Sequence changes in a minibinder against a Natrialba DUF4258 protein

The target was a DUF4258 domain-containing protein from Natrialba.

Target sequence: MGDEQSDKIDQYEVTMSHTAKSKEFRYLKAWEIEEHIHDPNTVYYNPQRDQYLIPVYREVHNENWNHGQDEKIVIIVSIVDGGTRAIVVTQTSDHYDWSRFEKVNSLGEG

Starting binder sequence: SAEFDRLIAETERLLAEVERDIAGFEDDEDHQLISIFLRNARSLRDEYRRARSEKLREDLRAELRSYLDDLRDLREHFRALRAARAAQ

Every verdict on binding came from a computed assessment of a modelled interface, so neither structures nor outcomes were measured.

The first mutant, E63T+D73L, decreased predicted affinity relative to the starting design. Both changes removed a negative charge from binder helix 3. Neither design could be placed reliably on the target, so no contact could account for the difference.

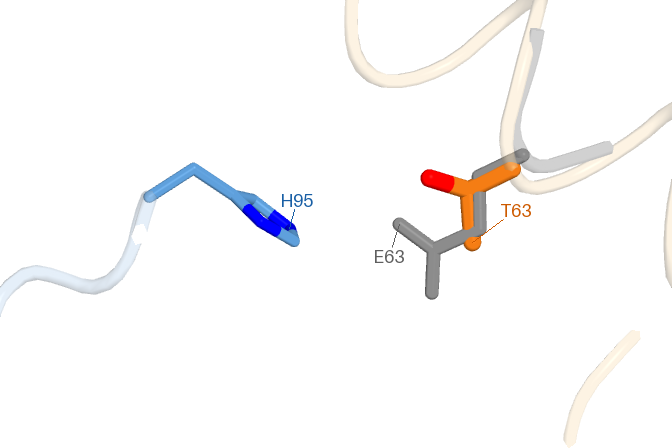
E63T near target H95, with the old binder overlaid on the new pose, the old side chain in gray, the new one in orange and target residues in blue. Throughout, dashed lines are the polar contacts of just the one model drawn; a bond that most other predictions lack is treated as absent in the text.

With L60W+D70I, predicted affinity also decreased. These helix 3 changes enlarged a leucine to a bulky aromatic and replaced an acid with a branched hydrophobic residue. The binding mode remained uncertain, leaving the loss unexplained.

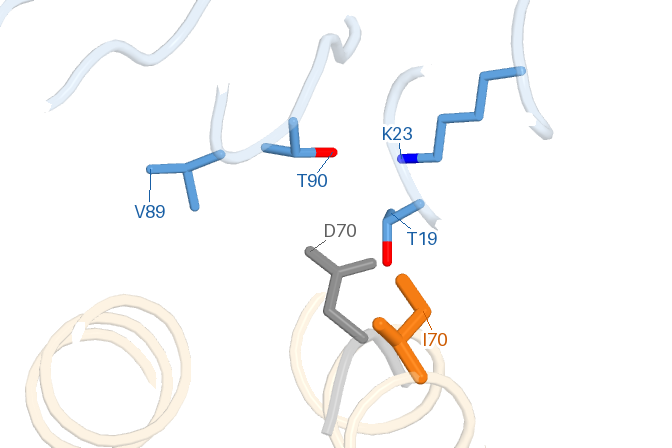
D70I with target T19, K23, V89 and T90.

N40H+E47D+S66N+D70Q lowered predicted affinity as well. The changes at 40 and 47 lay in helix 2 and the others in helix 3. All kept the side chains polar while altering their size or charge, and no dependable arrangement on the target emerged.

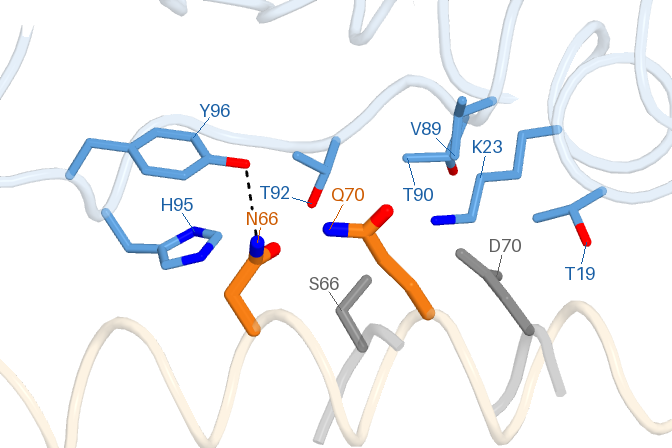
D70Q and S66N with target residues including T19, K23, T90, T92 and H95.

The single change D70E decreased predicted affinity. It retained the charge on helix 3 and added one methylene, but the model was too uncertain to show why the longer acid fared worse.

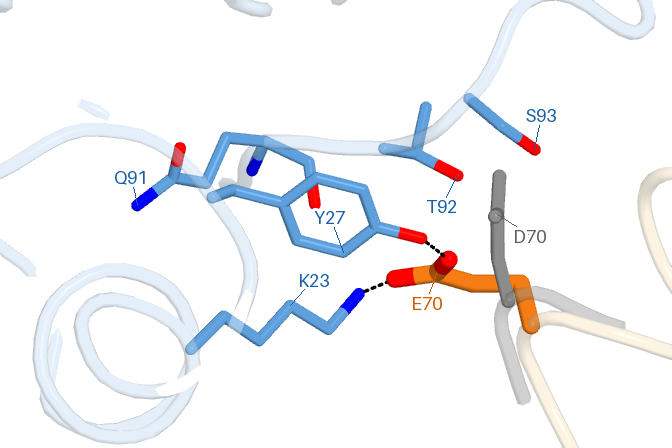
D70E with target K23, Y27, Q91, T92 and S93, the old binder overlaid on the new pose.

Predicted affinity fell for Q32K+E63T, and the starting design remained the current lead. Adding a lysine to helix 2 and removing an acid from helix 3 made the binder less negative, again without yielding contacts that could be trusted.

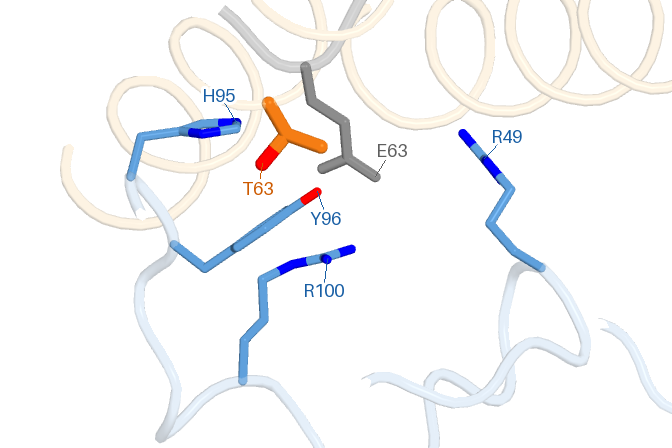
E63T with target R49, H95, Y96 and R100.

A23R+L44V increased predicted affinity and became the current lead. The binder now had a well-defined position on the target, in which V44 on helix 2 lay against target R49, while R23 on helix 1 made no lasting contact. The smaller valine may have left room for the long arginine side chain while still offering it a nonpolar surface, although neither change was tested alone.

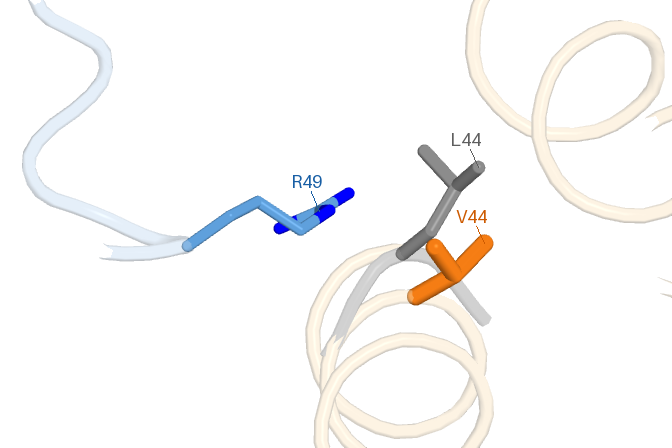
L44V beside target R49.

F37W+E47S+R50I+D73A caused a large decrease in predicted affinity. In the current lead, F37 on helix 2 rested on target V89, and E47 on the same helix formed a salt bridge with target R49. Binder R50 had no regular partner, and D73 on helix 3 only grazed target H18, T19 and S22. The mutant lost its defined placement. Serine could not preserve the salt bridge and tryptophan may have been too bulky, making these the likelier causes.

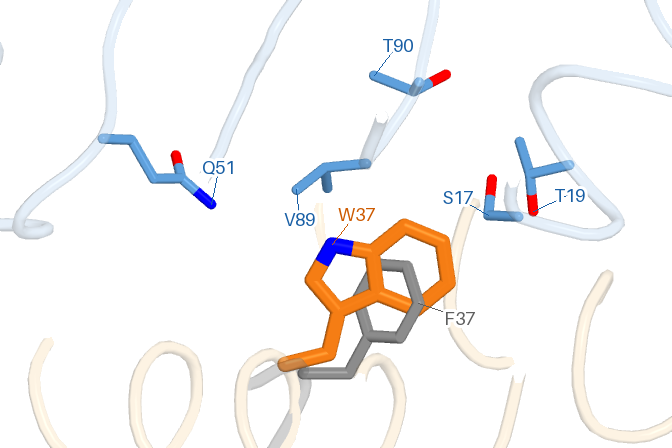
F37W with target S17, T19, Q51, V89 and T90.

Predicted affinity dropped sharply with E29Y+I36S+D59Y+E63D too. On helix 2, E29 had hydrogen-bonded to target T15 and paired with target R85, while I36 had covered target I87. On helix 3, D59 had bonded to the backbone of target D97 and paired with target R100, and E63 had bridged target R49 and R100. The mutant could not be positioned with confidence, plausibly because it removed two acids, shortened a third and made a hydrophobic contact residue polar.

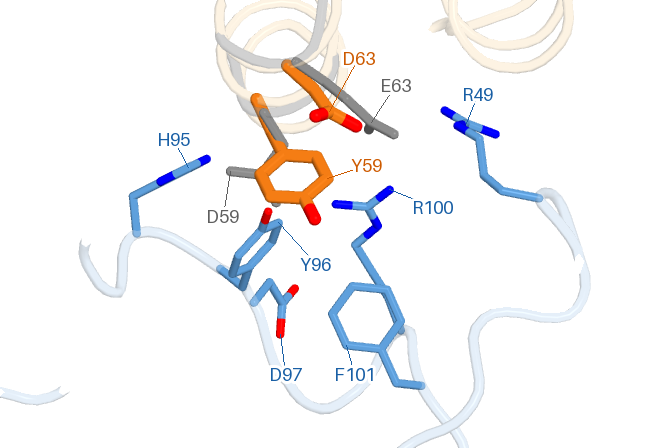
D59Y and E63D with target residues including R49, D97 and R100, the mutant overlaid on the earlier design's pose.

F37Y produced a large increase in predicted affinity and was carried forward. The tyrosine on helix 2 kept the phenylalanine's contact with target V89. Nearby, binder D30 gained packing against target H18 and a hydrogen bond to its backbone, and binder L33 came to touch target V89. The added hydroxyl showed no hydrogen bond of its own. It may have suited the partly polar surroundings of that valine and let the helix settle more favorably.

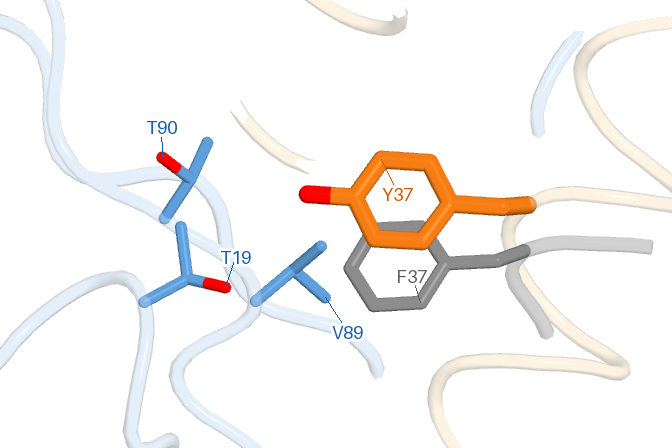
F37Y with target T19, V89 and T90.

For D30E+E47K, both on helix 2, predicted affinity decreased steeply. D30 had fitted against target S17 and H18 and bonded to the latter's backbone, while E47 had touched target Q48 and paired with target R49. No reliable complex was obtained for the mutant. A longer acid may have overshot the backbone site, and a lysine would be expected to repel the arginine, but the two effects could not be separated.

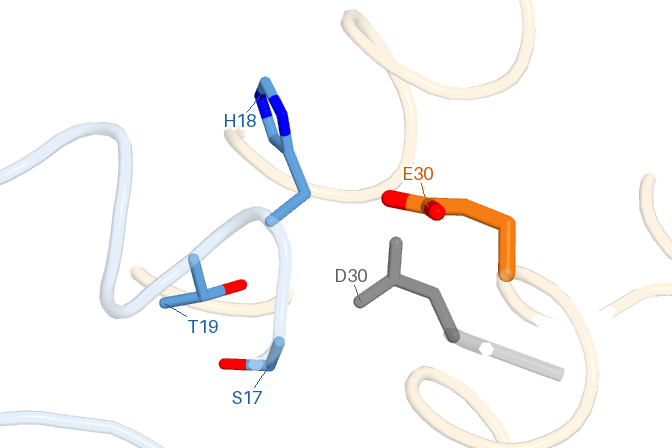
D30E with target S17, H18 and T19, the mutant overlaid on the earlier design's pose.

D30I+Q32D+S43G+E47F likewise greatly decreased predicted affinity. Besides removing the acids at 30 and 47, it altered two more helix 2 residues: Q32, which had lain against target I87, and S43, which had hydrogen-bonded to target R49 and the backbone of target Q48. The binding mode became uncertain. Loss of these polar interactions was a reasonable explanation, and glycine may also have weakened the helix.

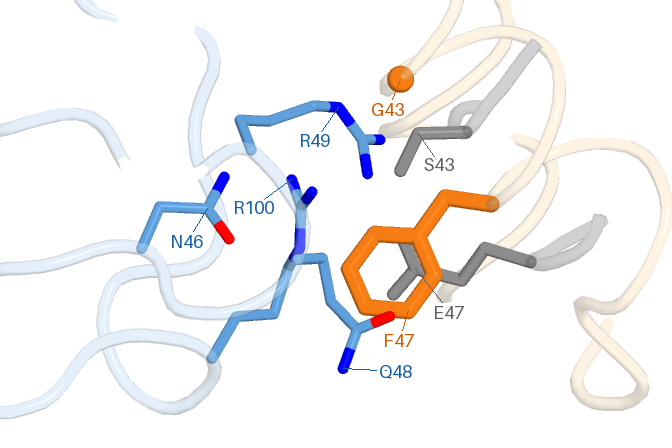
E47F and S43G with target N46, Q48, R49 and R100, the mutant overlaid on the earlier design's pose.

S66A left predicted affinity essentially unchanged and was not kept. The serine on helix 3 had only brushed target T92, and the alanine made similarly faint contact with target H95, suggesting that the hydroxyl contributed little. Binder D59 lost its backbone hydrogen bond to target D97 and its salt bridge with target R100, and sat near the like charge of D97, without evident net cost.

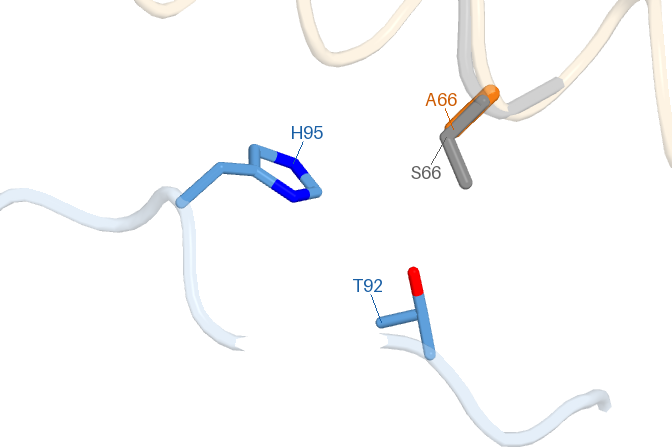
S66A with target T92 and H95.

Predicted affinity increased with L15I+L33V+L68R+H77F, which became the current lead. Binder positions 15 on helix 1 and 68 on helix 3 had no persistent target contact before or after. On helix 2, L33 had touched target S17 and V89, whereas V33 reached only S17. On helix 3, H77 had both packed against and hydrogen-bonded to target H18, and F77 kept only the packing. A phenyl ring may have been the better partner for that histidine, but the contacts did not clearly explain the gain, and no single change could be credited.

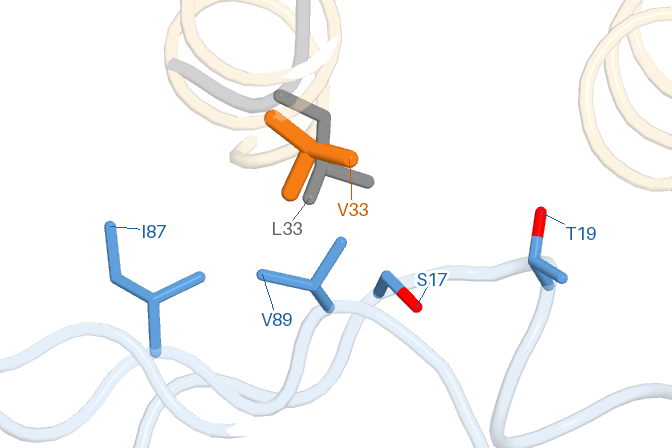
L33V with target S17, T19, I87 and V89.

Q32N+F77L led to a large decrease in predicted affinity. Q32 on helix 2 had hydrogen-bonded to target R85 and lain against target I87, while F77 on helix 3 had met target H18. The mutant had no dependable placement. Asparagine may have been too short for the glutamine's contacts, and leucine lacked the flat face of the ring.

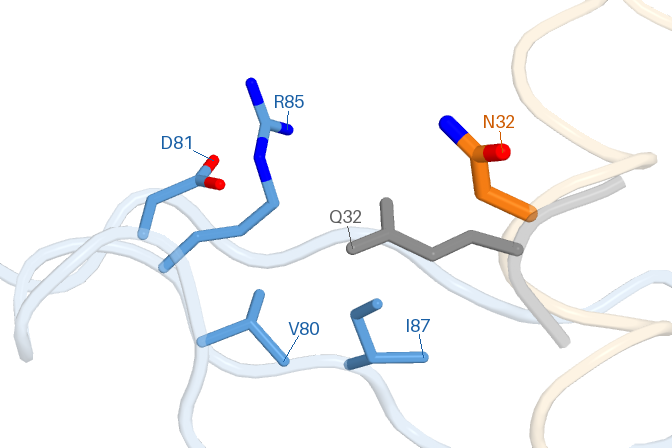
Q32N with target V80, D81, R85 and I87.

With R39E+R50E+E63Q+F77M, predicted affinity again fell far below that of the current lead. On helix 2, R39 had hydrogen-bonded to the backbone of target R49, and R50 to target Q48. On helix 3, E63 had paired with target R49 and R100, and F77 had touched target H18. Reversing two charges, neutralizing a third and removing the ring could each have contributed, and the mutant's complex was too uncertain to distinguish among them.

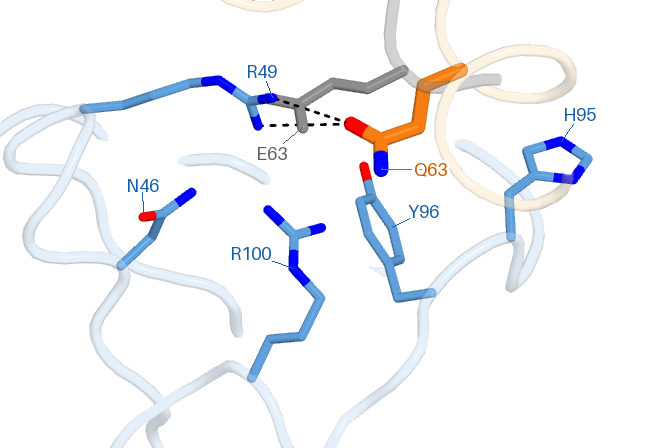
E63Q with target N46, R49, H95, Y96 and R100.

F77L alone strongly decreased predicted affinity. The leucine on helix 3 still touched target H18, but hydrogen bonds were lost from binder D30 to the target H18 backbone, from binder S43 to target R49, and from binder D70 to target T90. New contacts from binder E29 to target T15 and R85, and from binder V33 to target I87, did not compensate. The aromatic ring may therefore have helped to hold the whole binder in register. Because this change was enough for a large loss, the result for Q32N+F77L revealed little about Q32N.

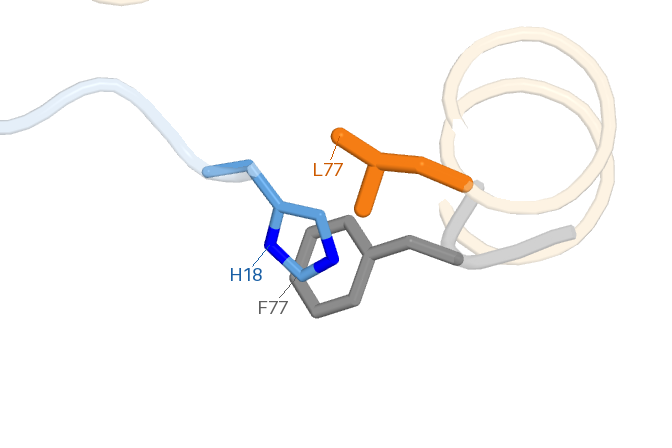
F77L beside target H18.

The best design overall was L15I+A23R+L33V+F37Y+L44V+L68R+H77F, with a confidently modelled interface and a predicted affinity far above that of the starting design.

Final binder sequence: SAEFDRLIAETERLIAEVERDIRGFEDDEDHQVISIYLRNARSVRDEYRRARSEKLREDLRAELRSYRDDLRDLREFFRALRAARAAQ

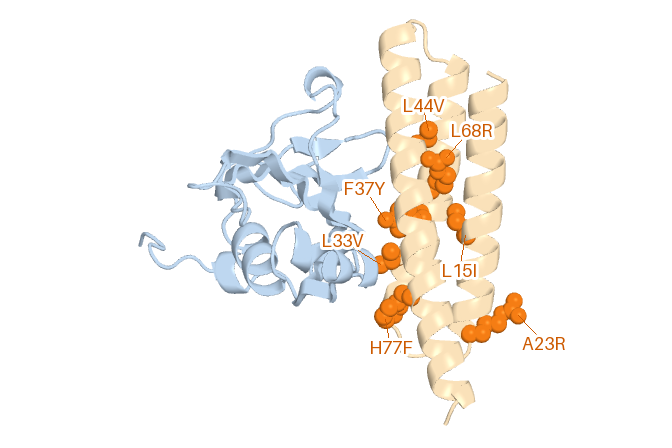
The whole final complex, with the target in pale blue, the binder in pale orange and the side chains that differ from the start as orange spheres.

The predictions favored a binder that met this target with helices 2 and 3, and the clearest evidence concerned two aromatic residues. Tyrosine at binder position 37, against target V89, did much better than phenylalanine, and phenylalanine at 77, against target H18, did much better than leucine. Branched hydrophobic residues completed the packing in the best design, with V33 on target S17, I36 over target I87 and V89, and V44 beside target R49.

Around these contacts, the predictions favored acids facing the target's basic residues and backbone: E47 and E63 for target R49, E63 and D59 for target R100, D70 for target K23, and a short D30 for the backbone of target H18. Binder Q32, R39, N40, S43 and R50 supplied further hydrogen bonds, and K55 paired with target D97. These assignments were less certain, since they rested mostly on modelled contacts and combined changes. The predictions argued against replacing the ring at 77 with an aliphatic chain, and against combinations that removed, resized or reversed the interface acids, whereas exchanging serine for alanine at the marginal position 66 made little difference.